Design review of a nanobody against a bacterial Hsp90 ATPase activator homologue

This site asks a binder to cover hydrophobic side chains, including a tryptophan and two methionines, while accommodating the charged groups and polar backbone around them. It spans helices, strands and loops of a bacterial Activator of Hsp90 ATPase homologue 1/2-like C-terminal domain-containing protein. The binder is a nanobody (VHH) of 119 residues. Nothing here is measured in a laboratory: the structures are predicted, and each effect is judged by computation.

Target sequence: MNPDLDLSFTRTVDVAPELVWKAWTTPDHLKKWFTPAPWKTIHAEVDLTPGGKFHTVMESPEGERFPNTGCYLEVVPNRKLVWTGALLPGYRPANLGADVPFVFTAIIVLEPSGSGTKYTATVMHSTADGRQKHEAMGFHTGWGKALDQLVALAKTM

Starting nanobody: QVQLVESGGGLVQAGGSLRLSCTASGRGLELYSFAWFRQAPGKEREFLATVTWAEGSTYYMDSVKGRFTISRDKGKNTVYLQMDSLKPEDTAVYYCTAVLIGYPNPVYWGQGTQVTVSS

Folding the sequences together gives this model.
């Protein structure tokens, strides 16, 4: 954890690590929680291996679509998931446009905590400016809200 | 849905001030942060500043920090960019944008408003 470049939060949630993992790694589940309502994730592809495709399409309430493509870097079933927007599948460096204020690599760590999970999300940025932009653009609230949606989904699984 | 309409651009002398307004229509504005970008002729668009709608948290690029102030008025559904100590280098089309909280790039764009700073 480098506080100058990284954002992180930890929450204990009352769903088992295996359910949290399944919510992240099953496309049909991912589509149900990944984007804050009333936005939707209408498409997801999960090639769950290092260098494998992580692709989602989110859709606005009025039907506009926003694709996001990156790849996984580390996959430890039920324990750790690492993915990045900085690389395309197969680790090809991504060409990001000038309208993209930052890029990040995300680390999701799941630790058993009783019958629940100690959930830690860490996102790493290339610059301190990128970190500050991401925080000011609502990282904590946005990723927290998405986790709330994940937990609600997991309780129905 | 969110629609963004900028106003307040125009011609100003160097050292002067302008206040840009961005009226956001739609529901659920708390899902967004709002950011100003600008694009000078022949240049790429440049991120300037952002404010979260719900919390009012702000961030500024060094190039405008201390000269520009971003704010929002929930009662008027409006985001402002107060621009002081303007320089000819600030001449650009200024865009109001909405960023879904936690997403890396804007999802809604206004049409833009021209700011011209004469020497």
């Amino acid at each position: 954890m480098n506080p100058d470049l990284d954002l992180s939060f930890t929450r204990t949630v009352d769903v088992a690590p295996e359910l949290v993992w399944k919510a992240w790694t099953t496309p049909d589940h991912l589509k149900k929680w990944f984007t804050p309502a009333p936005w939707k994730t209408i498409h997801a592809e999960v090639d769950l291996t290092p260098g494998g495709k992580f692709h989602t399409v989110m859709e606005s309430p009025e039907g506009e679509r926003f694709p996001n493509t990156g790849c996984y870097l580390e996959v430890v079933p039920n324990r750790k998931l690492v993915w990045t927007g900085a690389l395309l599948p197969g680790y090809r460096p991504a060409n990001l446009g000038a309208d993209v204020p930052f890029v990040f690599t995300a680390i999701i760590v799941l630790e058993p905590s009783g019958s629940g999970t100690k959930y830690t999300a860490t996102v790493m940025h290339s610059t301190a400016d990128g970190r500050q932009k991401h925080e000011a653009m609502g990282f904590h609230t946005g990723w927290g809200k998405a986790l709330d949606q994940l937990v609600a989904l997991a309780k129905t699984m | 849905q969110v629609q963004l309409v900028e106003s307040g651009g125009g011609l100003v002398q160097a050292g002067g001030s302008l206040r840009l307004s961005c009226t956001a229509s739609g529901r659920g504005l708390e899902l967004y942060s709002f950011a100003w970008f600008r694009q000078a002729p022949g240049k790429e668009r440049e991120f300037l500043a952002t404010v979260t709608w719900a919390e009012g948290s702000t961030y500024y690029m060094d190039s405008v920090k201390g000269r520009f102030t971003i704010s929002r008025d929930k009662g008027k559904n409006t985001v402002y960019l107060q621009m002081d100590s303007l320089k000819p280098e600030d001449t650009a089309v200024y865009y109001c944008t909405a960023v879904l909280i936690g997403y890396p790039n804007p999802v809604y764009w206004g049409q833009g408003t021209q700011v011209t700073v004469s020497s």

Numbering runs sequentially along each chain and follows no antibody scheme. The nanobody meets the target with its three binding loops, CDR1 to CDR3, and part of its framework. Each design is built on and compared with the best so far, called the working design.

The first design replaces L with F at position 100, in CDR3, and is predicted to be neutral. Leucine rests against target W39 and M58, and phenylalanine keeps both while reaching T35 and P36. Elsewhere, hydrogen bonds are both gained and lost. The patch seems to accept either hydrophobic side chain, and leucine stays.

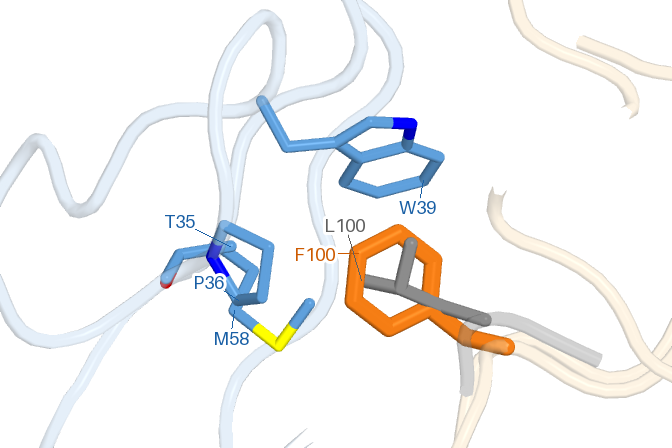
L to F at position 100, with the old side chain gray, the new one orange, and target T35, P36, W39 and M58 blue. In every panel, a dashed line is a polar contact in that particular model; the text goes by what most predictions agree on, which may be fewer bonds.

With I to S at position 101, the modelled interaction gets weaker. This CDR3 isoleucine lies across target G138, T141 and G142, whereas serine touches only G138. Binder Q1 also loses contact with target E62. The smaller footprint alone does not establish the cause, and the replacement is dropped.

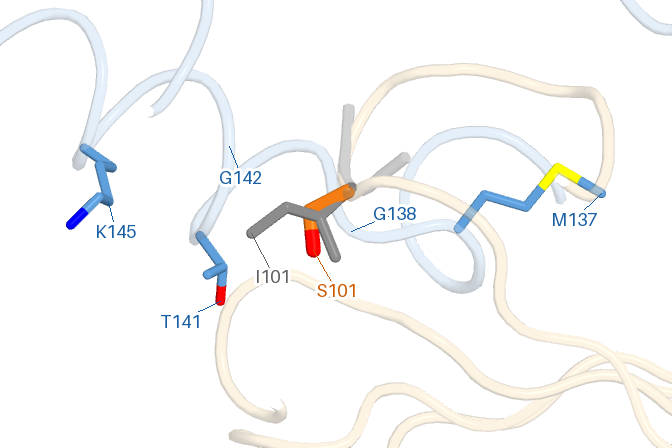
I to S at position 101, beside target G138, T141 and G142.

Combining S to A at position 33 with G to P at position 102 is predicted to be deleterious. In CDR1, alanine keeps the serine's contact with target M137. In CDR3, the glycine's backbone hydrogen bonds to target H134 and M137 give way to proline contacts with G142 and W143. The rigid ring may fit this loop poorly, but the pair cannot show which replacement is responsible. Neither is kept.

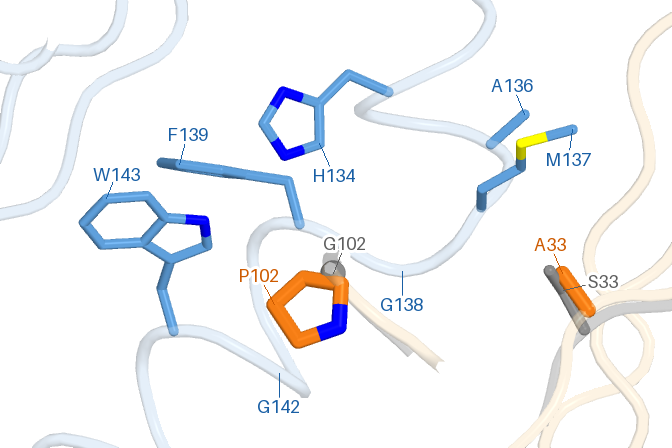
S to A at position 33 and G to P at position 102, with target H134, M137, G142 and W143.

Predicted affinity falls with G to L at position 102. Leucine meets target P36, G142 and A146 in place of the glycine's partners, H134 and M137, and binder Y32 no longer rests against target W39. A bulky side chain here appears to disturb the surrounding fit, so glycine remains.

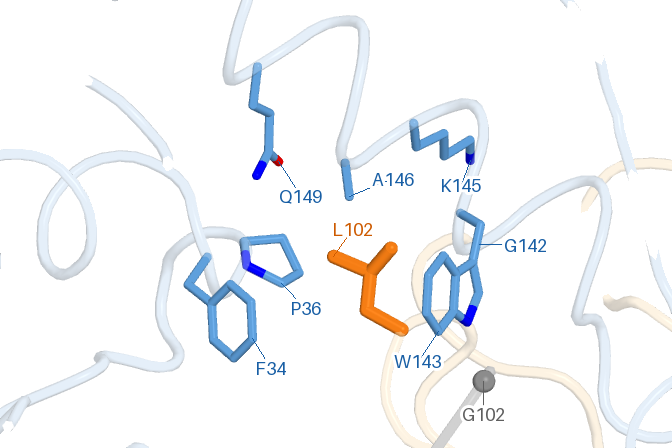
G to L at position 102, among target P36, G142 and A146.

The next design pairs T to N at position 52 with I to N at position 101, and predicted affinity rises. Position 52, in CDR2, only grazes the target around A136 and G138 with either residue. Binder N101 keeps just G138 of the isoleucine's target partners. The gains lie elsewhere: the backbones of binder V2 and G102 form hydrogen bonds to target E62 and G138, respectively, and binder P104 reaches target F104. The nanobody may be settling more closely, though neither asparagine can be credited alone. Both enter the working design.

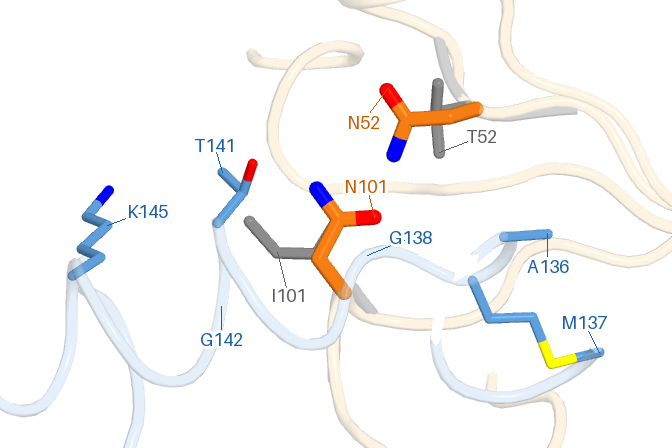
T to N at position 52 and I to N at position 101, near target A136, G138, T141 and G142.

N to R at position 52, together with G to A at position 102, makes the modelled interaction much weaker. Arginine makes fuller contact with target G138, but alanine has no stable partner where glycine bonded to target H134, M137, G138 and W143. Hydrogen bonds to target E62, T141 and N68 also disappear. Either replacement could underlie this widespread loss, and both are discarded.

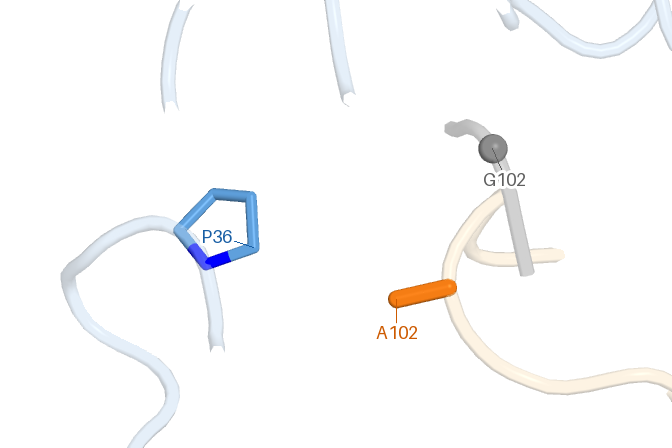
G to A at position 102 near target P36, with the old binder laid onto the new pose.

On its own, S to A at position 33 is predicted to be beneficial. Serine in the working design touches target M137 and hydrogen bonds to the backbone of A136. Alanine gives up the bond and keeps the contact, so a small nonpolar group may simply be the better neighbor for methionine. It is carried forward, and proline becomes the likelier liability in the earlier pair.

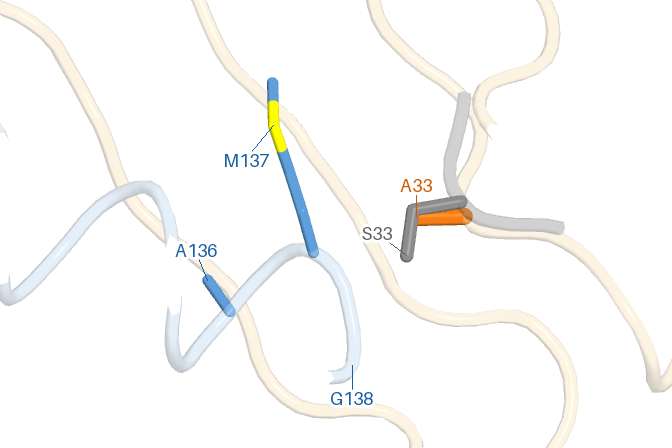
S to A at position 33, facing target A136, M137 and G138.

The design with L to Y at position 31 is inferior by the score. This CDR1 leucine skims target P36, A37, P38 and K145, while tyrosine settles against P38. Aromatic rings often pair well with proline, so the contacts leave the decline unexplained. Leucine stays.

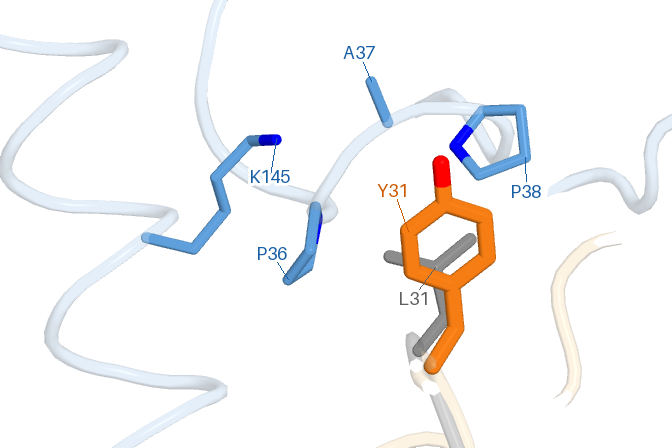
L to Y at position 31, alongside target P36, A37, P38 and K145.

Replacing L with G at position 100 makes predicted affinity fall sharply. The nanobody can no longer be placed reliably on the target. Glycine removes the side chain that covered target W39 and M58 and adds backbone flexibility, which suggests that leucine anchors CDR3. The working design is unchanged.

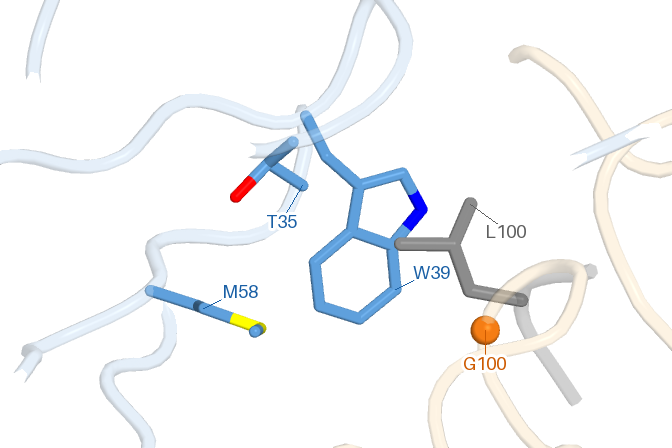
L to G at position 100, with target T35, W39 and M58.

N to Y at position 52 plus L to R at position 100 is predicted to be severely damaging. No dependable binding arrangement emerges, so there are no new contacts to interpret. Binder N52 only brushed the target, whereas L100 sat against target W39 and M58. A charge on that hydrophobic patch is a plausible cause, although tyrosine may contribute. Neither replacement is retained.

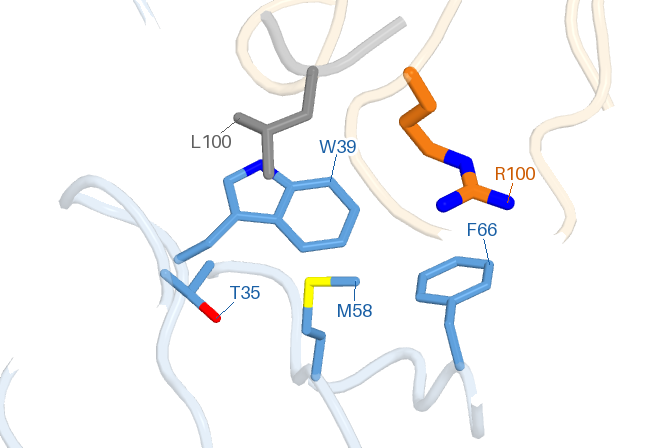
L to R at position 100, with target T35, W39, M58 and F66.

The modelled interaction gets weaker with S to Y at position 57, in CDR2. Both residues make only glancing contact with target A136. A few contacts appear elsewhere, including a backbone hydrogen bond between binder N52 and target A136, but they do not account for the result. Serine remains.

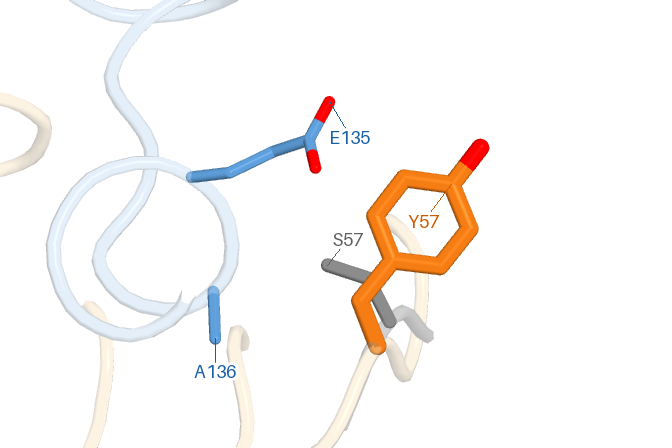
S to Y at position 57, next to target E135 and A136.

A design carrying Y to E at position 59 and L to W at position 100 is far inferior by the score, and its placement on the target is uncertain. The CDR2 tyrosine had hydrogen bonded to target D129 and lain along Q132 and K133. Glutamate could repel that aspartate, while tryptophan could be too large for the leucine's place against target W39 and M58. The effects cannot be separated, and both replacements are dropped.

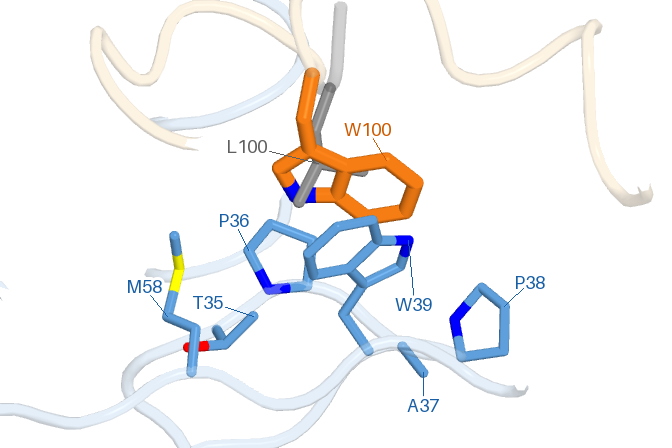
L to W at position 100, with target P36, W39 and M58.

A to W at position 33 is predicted to be strongly deleterious. Alanine touches only target M137, while tryptophan spreads across A136, M137 and G138. The nanobody shifts, and its Y59 loses the hydrogen bond to target D129 and the contact with K133. There seems to be too little room for the large ring in the original arrangement, so alanine stays.

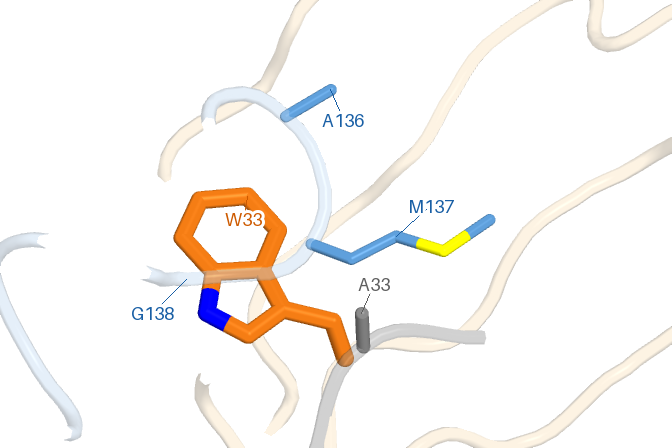
A to W at position 33, against target A136, M137 and G138.

T to H at position 58 with N to D at position 101 leaves predicted affinity about level. Position 58, in CDR2, still only skims target A136, and aspartate meets target G138 as asparagine did. The unchanged contacts fit the outcome, and the pair is not adopted.

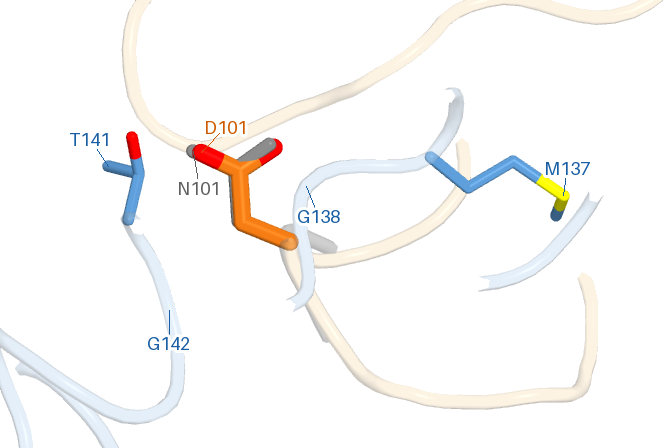
N to D at position 101, near target M137, G138, T141 and G142.

Made alone, G to A at position 102 is predicted to be tolerated, with no clear gain. The glycine's hydrogen bonds to target H134, M137 and G138 vanish and alanine finds no lasting contact, while binder N52 gains a bond to the backbone of target M137. The glycine's bonds thus appear dispensable or replaceable. This casts suspicion on R52 in the earlier pairing with A102, although position 33 has also changed since. Glycine is kept.

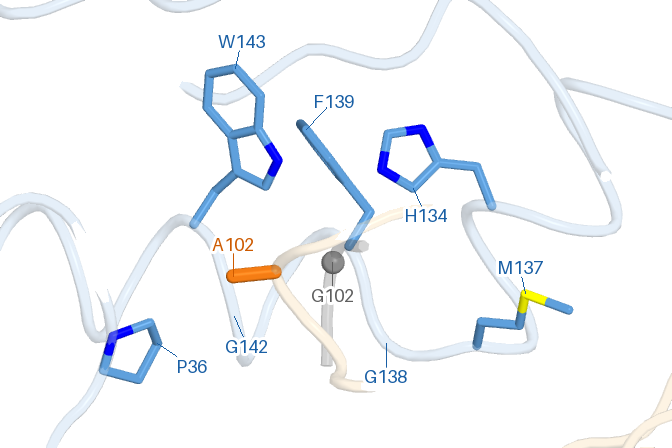
G to A at position 102, with target H134, M137, G138 and W143.

N to V at position 101 is predicted to be neutral. Valine keeps the contact with target G138 and adds G142, and binder L31 closes on target P38. The extra nonpolar contact brings no evident advantage, so asparagine remains.

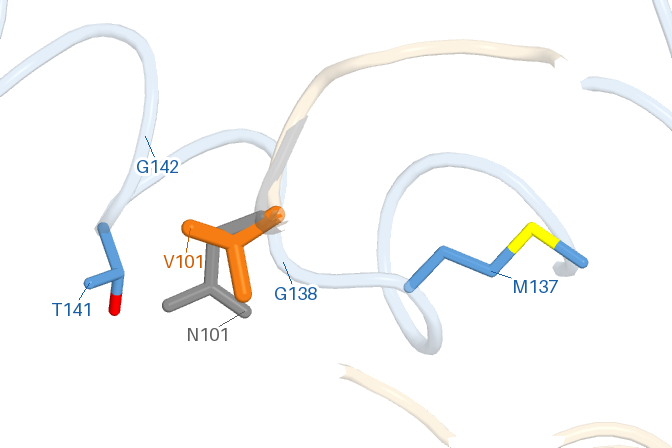
N to V at position 101, beside target G138 and G142.

With V to F at position 99, in CDR3, the modelled interaction gets stronger. Valine touches only target M137, whereas phenylalanine spans M137 and P101. Binder F47 also reaches target P101, and binder S57 and P106 gain contacts with target A136 and D99, respectively. The ring probably fills a hydrophobic gap, outweighing a lost backbone bond between binder G102 and target G138. The replacement joins the working design.

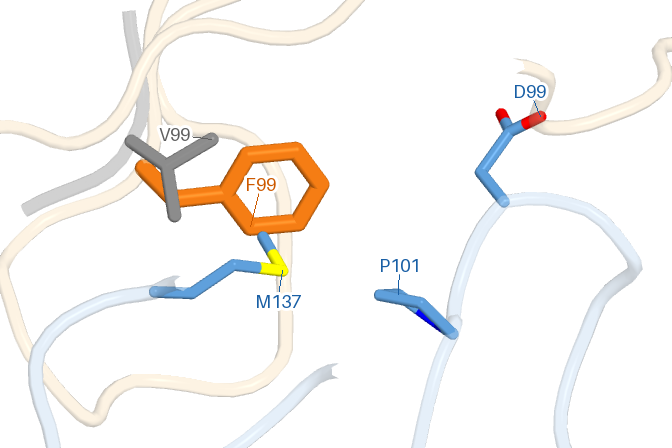
V to F at position 99, with target D99, P101 and M137.

The best design overall carries S to A at position 33, T to N at position 52, V to F at position 99 and I to N at position 101. Its interface is confidently predicted, and its modelled interaction is much stronger than that of the starting nanobody.

Final nanobody: QVQLVESGGGLVQAGGSLRLSCTASGRGLELYAFAWFRQAPGKEREFLATVNWAEGSTYYMDSVKGRFTISRDKGKNTVYLQMDSLKPEDTAVYYCTAFLNGYPNPVYWGQGTQVTVSS

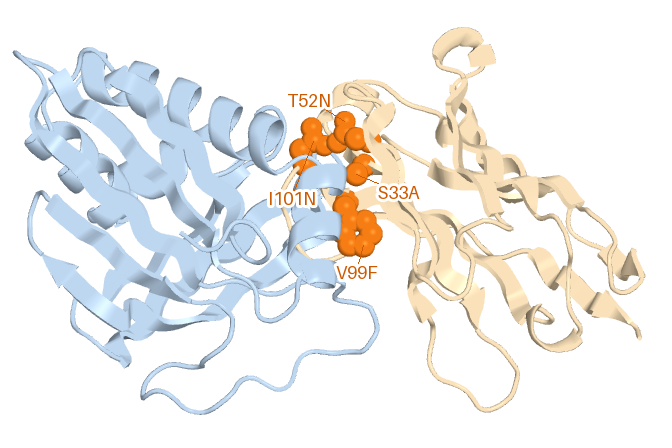
The final complex, with the target pale blue, the binder pale orange and the side chains that differ from the start as orange spheres.

Against this target, the predictions favor hydrophobic side chains sized to two patches. Target W39 and M58 take leucine or phenylalanine at binder position 100. Around target M137, the preference is for a small alanine at binder position 33 and a phenylalanine at position 99 that also reaches target P101. Asparagines at binder positions 52 and 101 are favored as a pair. With N52 present, position 101 also accepts valine, or aspartate alongside H58. Position 102 is best kept to glycine or alanine.

Polar contacts surround these patches in the final model. Binder Y32, Y59, Y103 and Y108 hydrogen bond to target W39, D129, N68 and E62, respectively, and framework R45 forms a salt bridge with target D99. None is replaced alone, so their individual worth is unknown.

The predictions disfavor removing the side chain at binder position 100, tryptophan at 33, leucine at 102, tyrosine at 31 or 57, and serine at 101 in the starting sequence. Arginine at 52, arginine or tryptophan at 100, glutamate at 59 and proline at 102 are also suspect, though only from paired replacements. Added bulk is favored where it appears to bridge a gap while leaving the neighboring contacts largely in place.